# Substitutions in a minibinder against Mycobacterium leprae RimM

Target, ribosome maturation factor RimM: MHAHGALLELTIGRVVKAHGIGGEVVVEIRTDDPASRFCPGNILRAKDFPRGGPERRYTVVYAREHGARLLVRLAGVSDRDAADALRGSLFVIDSLDLPPIDEPDTYYDHQLEGLQVRTMMGRDVGVVAEVLHTAAGELLAVRCDSGEVLVPFVGAIVKLVSLDDGIVEIDPPKGLLDL

Starting design, a 94-residue minibinder: SPENKAKIDRDVLFSQEQMEELFKLVKEFIKEGEKGDIEEAFKKYLSKIEDYIEELKKIISEEDAENGYLFFKAVLEAYKKRLLRKRREEELRR

Structure prediction before any mutation:
């Protein structure tokens, strides 16, 4: 049992509009692997955002590329009126549905966001608010009382990431936390 | 993207003392950029970072120097973006 056991919902797509008269929907892609996420036979969980409401489930009949978006056919969505009713819906997955990361020292952004950052000497620094992706690697944007500190995601500085304990321990060079 | 990943970079091999010197340059960049022309300060301090790392080639490999340079350039770029955002926000409050 994890002390930090939050199950996160991650958006993989958003219904933009109906396409044609046969019930296809145009889906804005919000995943790097739409083929796996929208594979025929998959059951998609749909939420009406921002209104909320009960979660609905749809089985993918097919999905195909449509420019930078997808055309998706869902079982039971067989005409334009049914497709239009889905406008604005978000398709989501649980964070645990993503493949486990087997590579060492590697984490999903959502696993790092929310972790408590402290120094090896026990000083509390703040909470990871965002992972910044650069051409040369990643930085953790850590929110603290004085504002924001950018912590390089490098072995010389990051000494421990414990998802179970919800912490990142760092050995910061002098001056890093004063920027 | 929900699939975005971060990996701890084990190829940035500067010592704590070397990191300390490089972050002094980052701090000076931030201070100078806050008071003046952010882009001119960026060019000045990127050049100072490059000069320091060039001197390190006497004791570290060329590959380690290049990895470190690319990394510290990215650090300086990240702080430049933060400075530009802060200045824009301050100008909008006026």
């Amino acid at each position: 049992m994890h002390a930090h056991g939050a199950l996160l919902e991650l958006t993989i797509g958003r219904v933009v509009k109906a396409h044609g008269i046969g019930g296809e929907v145009v889906v804005e892609i919000r995943t790097d692997d739409p083929a796996s996420r929208f594979c025929p036979g998959n059951i998609l969980r749909a939420k009406d955002f921002p209104r909320g409401g009960p979660e609905r489930r749809y089985t993918v009949v097919y999905a195909r590329e449509h420019g930078a978006r997808l055309l998706v056919r869902l079982a039971g969505v067989s005409d334009r009126d049914a497709a239009d009713a889905l406008r604005g819906s978000l398709f989501v997955i649980d964070s645990l549905d993503l493949p486990p990361i087997d590579e060492p020292d590697t984490y999903y952004d959502h696993q790092l966001e929310g972790l408590q950052v402290r120094t090896m000497m026990g000083r509390d620094v703040g909470v990871v608010a965002e992972v910044l992706h650069t051409a040369a690697g990643e930085l953790l944007a850590v929110r603290c009382d004085s504002g924001e500190v950018l912590v390089p995601f490098v072995g010389a500085i990051v000494k421990l990431v414990s998802l179970d304990d919800g912490i990142v321990e760092i050995d910061p060079p002098k001056g890093l936390l004063d920027l | 993207s929900p699939e975005n990943k971060a990996k701890i970079d084990r190829d940035v091999l500067f010592s704590q003392e070397q990191m300390e010197e490089l972050f002094k340059l980052v701090k000076e960049f931030i201070k100078e950029g806050e008071k003046g022309d952010i882009e001119e300060a960026f060019k000045k301090y990127l050049s100072k970072i490059e000069d320091y790392i060039e001197e390190l080639k006497k004791i570290i490999s060329e590959e380690d120097a290049e990895n470190g340079y690319l990394f510290f350039k990215a650090v300086l770029e990240a702080y430049k973006k933060r400075l530009l955002r802060k200045r824009r926000e301050e100008e909008l409050r006026r």

The site had two main parts. The binder's N-terminal strand and flanking loops ran along target residues 105–109 and reached target Phe153 and Val154. Its first and third helices covered a largely hydrophobic target surface including Leu150, Pro152, Pro173 and Leu179, with acidic Glu148 at its edge. All structures and binding effects described here were predicted by computation, not measured in a laboratory.

## 1. Positions 8, 14 and 79

With asparagine in place of Ile8, tyrosine in place of Phe14 and phenylalanine in place of Tyr79, computed binding went far down. Binder Asn8 hydrogen-bonded to the target backbone but lost isoleucine's packing against target Val154. Binder Phe79 lacked the hydroxyl that had bonded to the backbone of target Leu150, while position 14 remained peripheral. The effects could not be separated, and the start remained the working design.

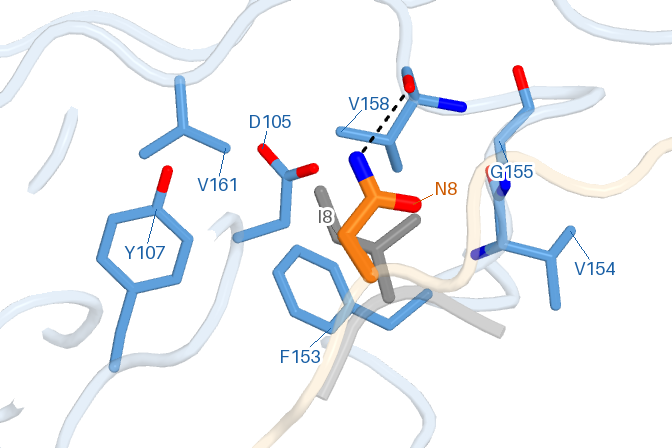
Asparagine (orange) in place of binder Ile8 (gray), with target residues including Asp105, Phe153 and Val154 in blue. Throughout, dashed lines are the polar contacts of just the one model drawn; the description keeps to bonds found in a majority of the models.

## 2. Positions 2, 4 and 78

Serine in place of Pro2, arginine in place of Asn4 and tyrosine in place of Ala78 were together predicted to be harmful. The arginine lay against target Asp32 and His133, and the tyrosine reached target Leu132, Ala141, Glu148 and Leu150. The binder's tip traded hydrogen bonds with target Asp32 for others with target Thr11 and Glu113. These contacts did not explain the decline, and the mutant was dropped.

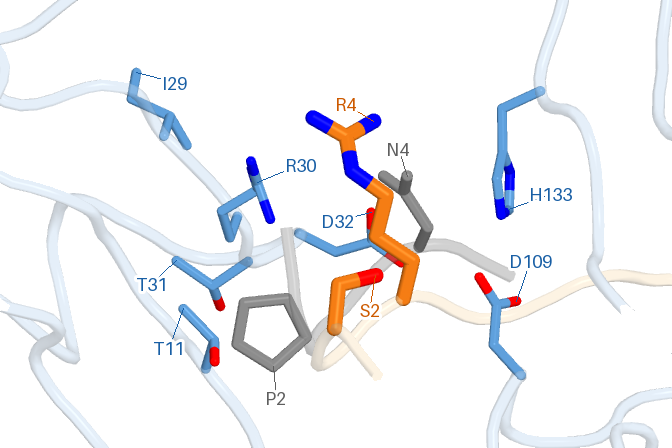
Arginine in place of binder Asn4 and serine in place of Pro2, near target Arg30, Asp32 and His133.

## 3. Position 8

Leucine in place of Ile8 left computed binding about the same. It preserved the backbone hydrogen bond to target Asp105 and the packing against target Phe153 and Val154, suggesting that either aliphatic shape fitted. Isoleucine stayed.

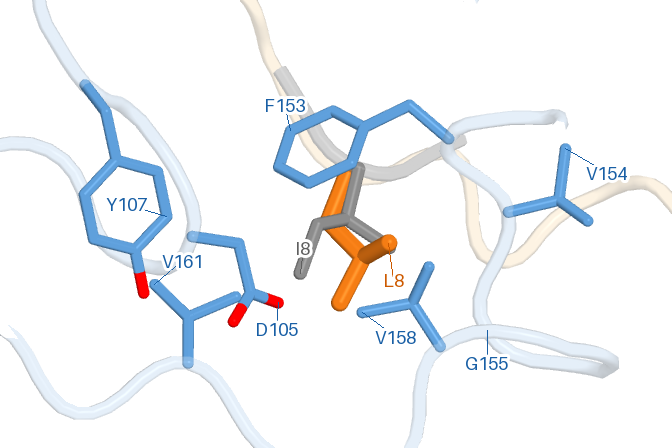
Leucine in place of binder Ile8, beside target Phe153, Val154 and Val158.

## 4. Position 3

Lysine in place of Glu3 was predicted to boost binding slightly. The glutamate had formed a salt bridge with target Arg37 but also sat close to the like charge of target Asp32. Lysine rested against target His133 instead. Relief of that repulsion may have outweighed the lost bonds, and this mutant became the working design.

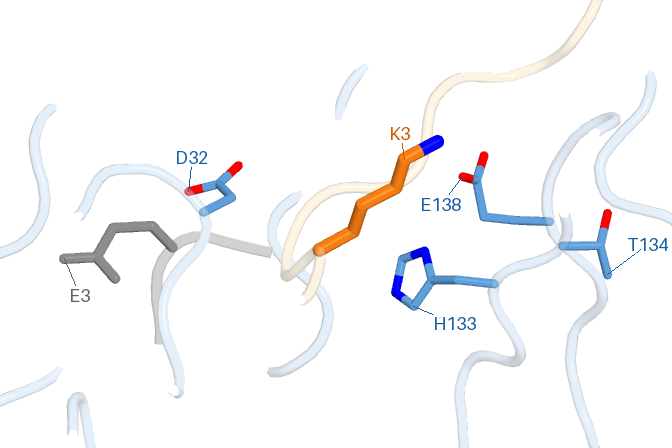
Lysine in place of binder Glu3, with the old binder overlaid on the new pose, near target Asp32 and His133.

## 5. Position 26

For isoleucine in place of Val26, the predicted effect was slightly positive. Both side chains, in the binder's first helix, only grazed target Leu179, so direct contact did not explain the gain. The larger residue may have adjusted the helices, since binder Met19 and Phe71 gained packing. The substitution was carried forward alongside Lys3.

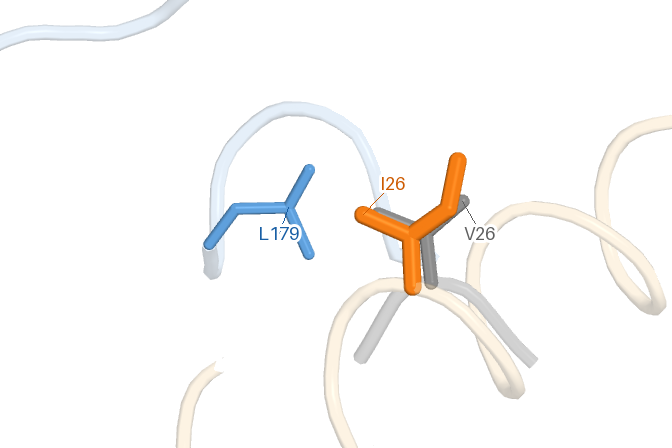
Isoleucine in place of binder Val26, near target Leu179.

## 6. Position 8

The mutant with histidine in place of Ile8 was expected to be a much weaker binder. Histidine still touched target Phe153 and Val154 and added hydrogen bonds to the backbone of target Gly155 and Val158. Those bonds probably failed to repay the cost of taking a polar ring out of water and placing it among hydrophobic side chains. It was not kept.

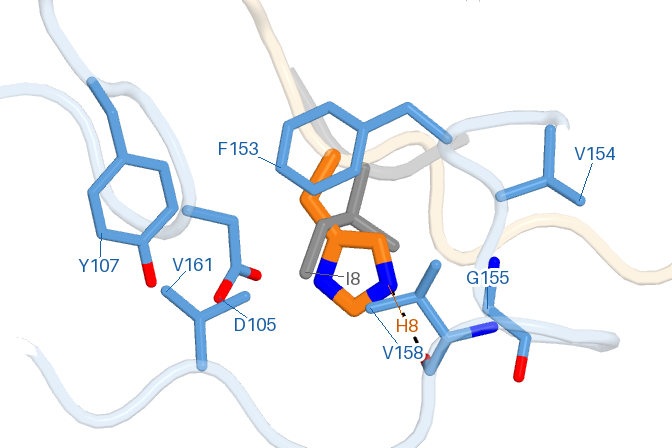
Histidine in place of binder Ile8, among target Phe153, Val154, Gly155 and Val158.

## 7. Position 6

Serine in place of Ala6 was predicted to be harmless, with no gain. This strand residue still paired with the backbone of target Tyr107 and sat against target Glu138 and Phe153. Its hydroxyl bonded to target Asp109, perhaps offsetting a bond lost between binder Lys7 and target Glu138. The working design kept alanine.

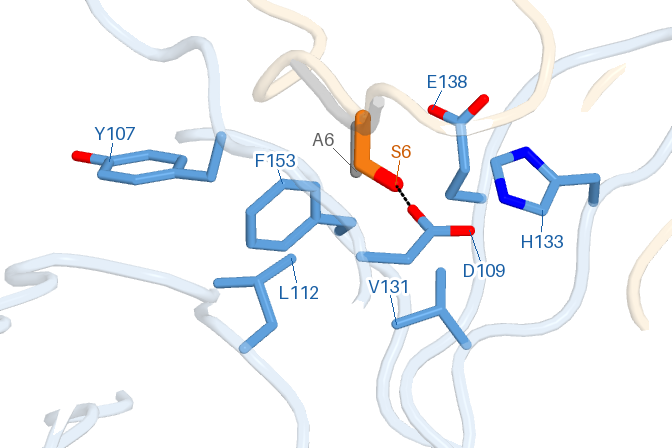
Serine in place of binder Ala6, beside target Tyr107, Asp109, Glu138 and Phe153.

## 8. Position 4

Tyrosine in place of Asn4 was predicted to diminish binding. The loop's backbone bond to target Asp109 survived, and the ring lay against target Arg30, Thr31 and Asp32. A bulky side chain may have suited this polar stretch poorly, and neighbouring binder Lys5 lost contact with target Thr106. The mutant was set aside.

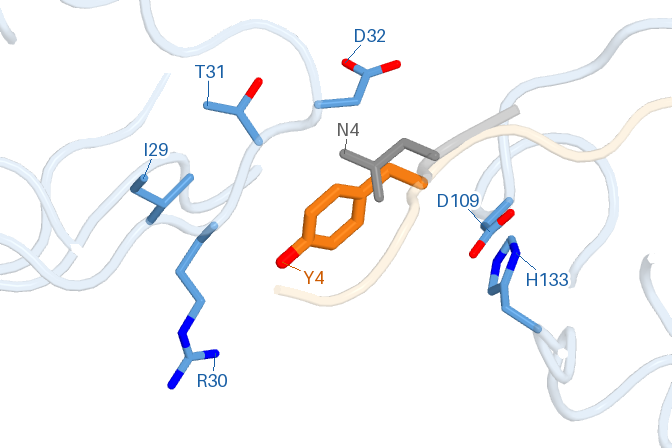
Tyrosine in place of binder Asn4, near target Arg30, Thr31, Asp32 and Asp109.

## 9. Position 79

With methionine in place of Tyr79, computed binding went down slightly. From the third helix, tyrosine had contacted target Leu150 and Leu179 and hydrogen-bonded to the former's backbone. Methionine retained only the packing against Leu150, suggesting a modest contribution from the ring and its hydroxyl. Tyrosine stayed.

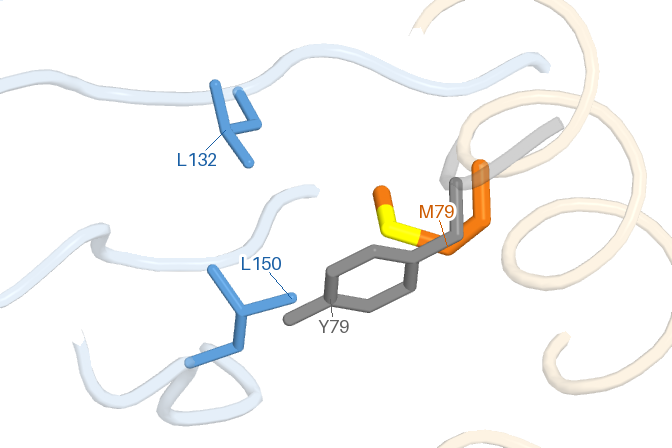
Methionine in place of binder Tyr79, with the old binder overlaid on the new pose, near target Leu132 and Leu150.

## 10. Position 9

Phenylalanine in place of Asp9 had a negative predicted effect. The loop kept its backbone bonds to target Phe153 and Gly155 and its contact with target Val154, but the ring found no new partner, and binder Val12 lost contact with that valine. The position may prefer a small polar residue. The substitution was not adopted.

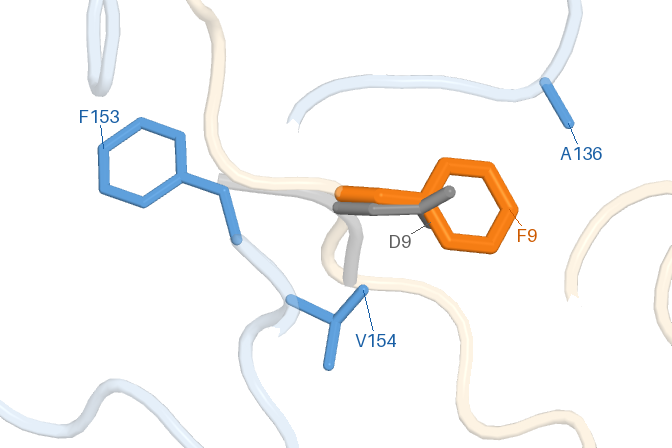
Phenylalanine in place of binder Asp9, near target Ala136, Phe153 and Val154.

## 11. Position 8

Leucine in place of Ile8, now in a binder carrying Lys3 and Ile26, made little difference to computed binding. It again kept isoleucine's contacts and extended to target Gly155 and Val158. Aliphatic character seemed to matter more than branching, and the working design was unchanged.

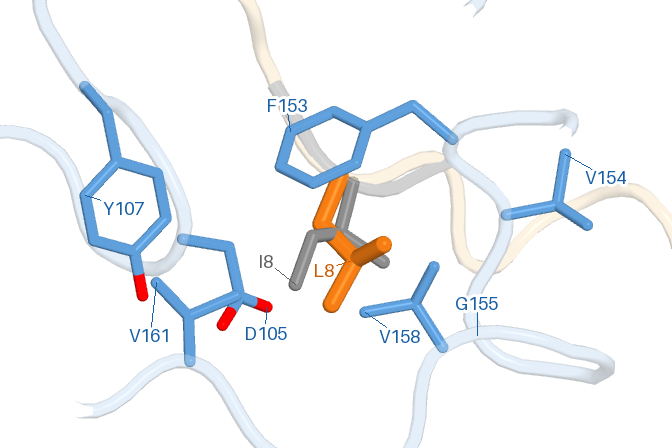
Leucine in place of binder Ile8, with target Asp105, Phe153, Val154 and Val158.

## 12. Position 82

Tyrosine in place of Arg82 was predicted to be harmful. The arginine, on the third helix, had formed salt bridges with target Glu130 and Glu148 and leaned on target Leu132. Tyrosine merely brushed Glu148. Leaving this acidic patch without a polar partner probably caused the decline, and arginine was retained.

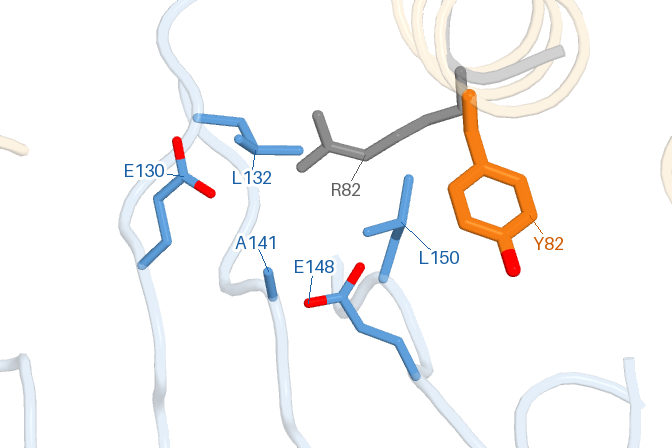
Tyrosine in place of binder Arg82, near target Glu130, Leu132 and Glu148.

## 13. Positions 2, 8 and 16

Histidine in place of Pro2, asparagine in place of Ile8 and phenylalanine in place of Gln16 had a strongly negative predicted effect. The histidine reached target Arg30, and the phenylalanine replaced hydrogen bonds to target Asp171 with packing. The asparagine bonded to the target backbone but again put a polar group beside target Phe153 and Val154. Mutant 6 made that a plausible cause, though it was not isolated here. None was kept.

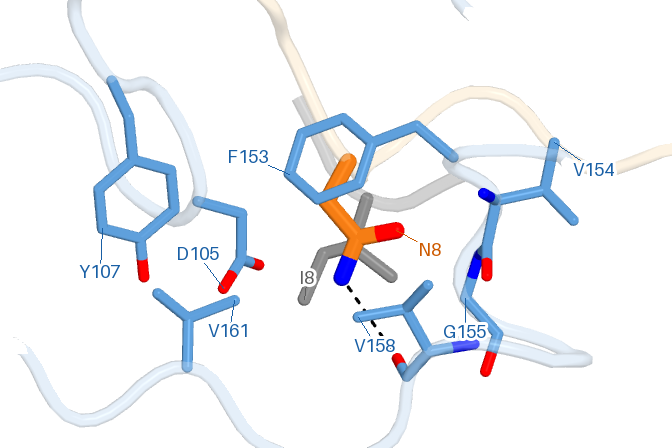
Asparagine in place of binder Ile8, beside target Phe153, Val154, Gly155 and Val158.

## 14. Position 6

With tyrosine in place of Ala6, computed binding went down sharply. The ring gained contacts with target Leu112, Val131 and His133, but binder Asn4, Lys7 and Asp9 lost their backbone hydrogen bonds to target Asp109, Glu138 and Phe153, respectively. Its bulk probably pushed the surrounding chain out of position. Alanine stayed.

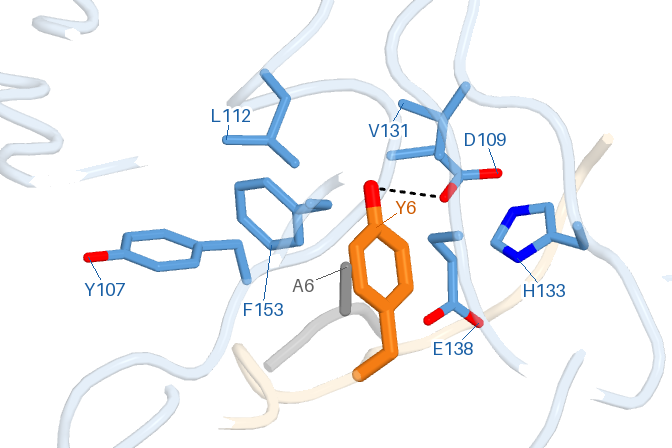
Tyrosine in place of binder Ala6, among target Leu112, Val131, His133, Glu138 and Phe153.

## 15. Position 82

Asparagine in place of Arg82 was predicted to be roughly neutral. The salt bridges disappeared, but the amide hydrogen-bonded to target Glu148. Set beside the tyrosine mutant, this suggested that a polar link to the patch sufficed even without a positive charge. The working design kept arginine.

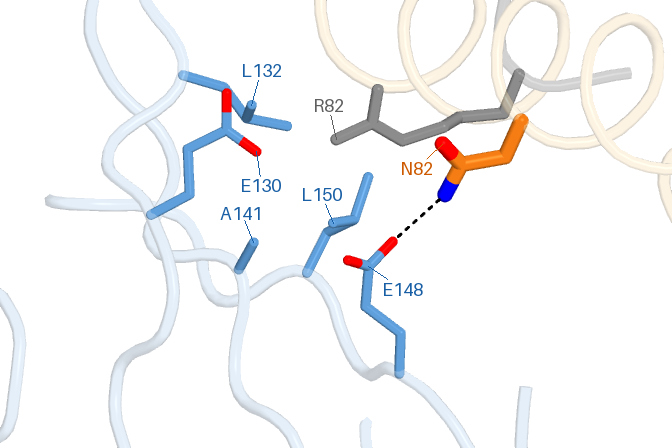
Asparagine in place of binder Arg82, near target Glu130 and Glu148.

## 16. Positions 9, 27 and 71

The mutant with asparagine in place of Asp9, glycine in place of Lys27 and valine in place of Phe71 was expected to be a stronger binder. Asparagine preserved the backbone bonds to target Phe153 and Gly155 while removing a negative charge, which may have suited this acidic target. Glycine largely gave up lysine's contact with target Leu179. Valine still touched target Val154 but lost phenylalanine's other partners, including target Leu139 and Pro152.

The reduced packing did not explain the gain, and no single substitution could be credited. All three entered the working design.

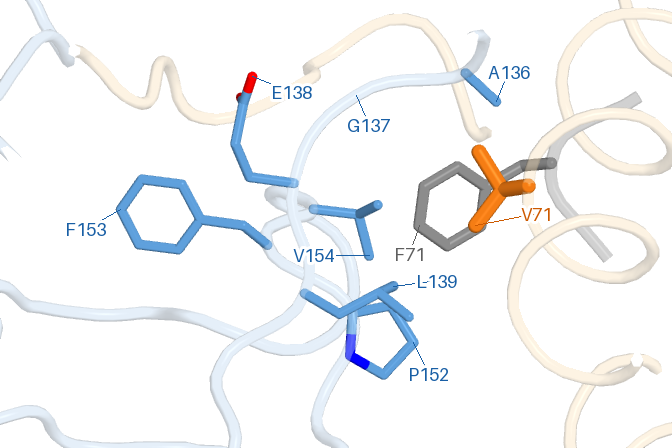
Valine in place of binder Phe71, near target Leu139, Pro152 and Val154.

## 17. Position 20

Glycine in place of Glu20 left computed binding essentially unchanged. The first helix lost its packing against target Lys174, while binder Phe23 and Ile26 gained contacts with target Gly175 and Leu179. The glutamate appeared dispensable, but the substitution was not carried forward.

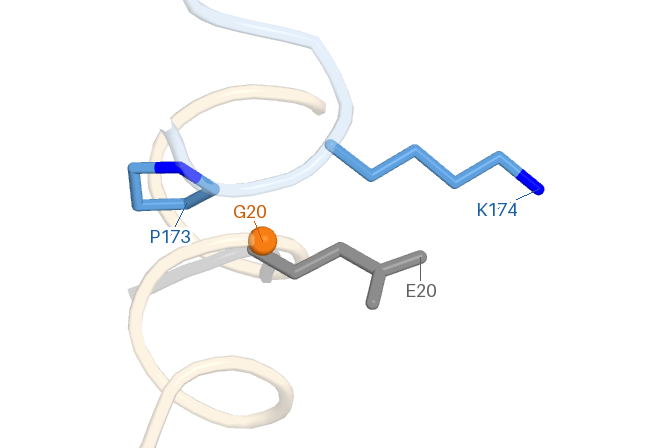
Glycine in place of binder Glu20, beside target Pro173 and Lys174.

## 18. Positions 2, 4 and 20

Serine in place of Pro2, glycine in place of Asn4 and glycine in place of Glu20 were predicted to be harmless but no help. Binder Ser2 bonded to the backbone of target His110, and binder Gly20 scarcely reached the target. Binder Gly4 lost packing against target Asp32 and Tyr108 but held the backbone bond to target Asp109, which may have mattered more. The mutant was not adopted.

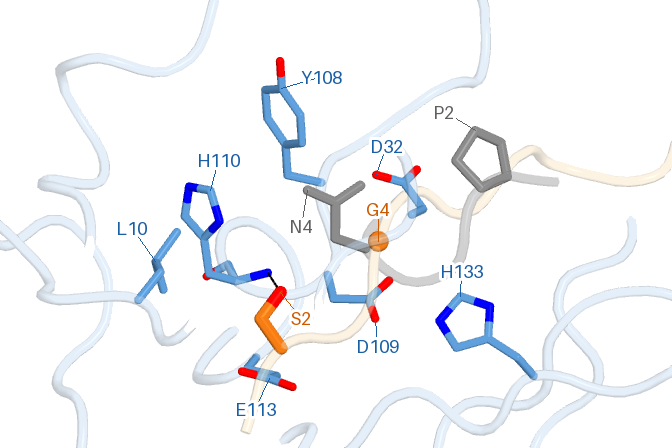
Glycine in place of binder Asn4 and serine in place of Pro2, near target Asp32, Asp109 and His110.

## The best design and what the target wants

The best design in the series was mutant 16: SPKNKAKINRDVLFSQEQMEELFKLIGEFIKEGEKGDIEEAFKKYLSKIEDYIEELKKIISEEDAENGYLVFKAVLEAYKKRLLRKRREEELRR

It differed from the start by Lys3, Asn9, Ile26, Gly27 and Val71. It was expected to be a much stronger binder than the start, and its interface was predicted with confidence.

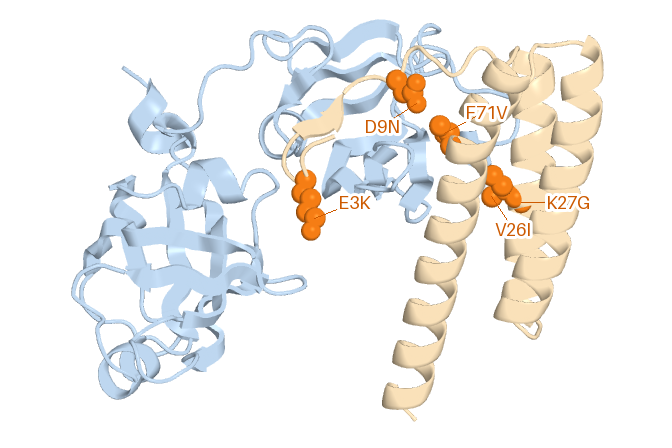
The whole final complex, with the target in pale blue, the binder in pale orange and the side chains that differ from the start as orange spheres.

The predictions favored a binder whose residues 4–9 made backbone hydrogen bonds to target Asp105, Tyr107, Asp109, Phe153 and Gly155. Within that binder segment, they favored a small residue at position 6, alanine or serine, and an aliphatic one at position 8, isoleucine or leucine. Small polar residues suited position 9, and lysine was slightly preferred to glutamate at position 3.

On the binder's helices, Met19 and Phe23 covered the hydrophobic surface around target Pro173, though neither was varied. The predictions mildly favored tyrosine over methionine at position 79, and favored a side chain at position 82 that bonded to target Glu148. Smaller residues at positions 27 and 71 were supported only in combination with Asn9.

The changes to avoid, by these predictions, were above all bulk at binder position 6 and polarity at position 8, followed by aromatic rings at positions 4, 9 and 82. Added contacts were a poor guide, as several mutants touched more of the target while computed binding went down.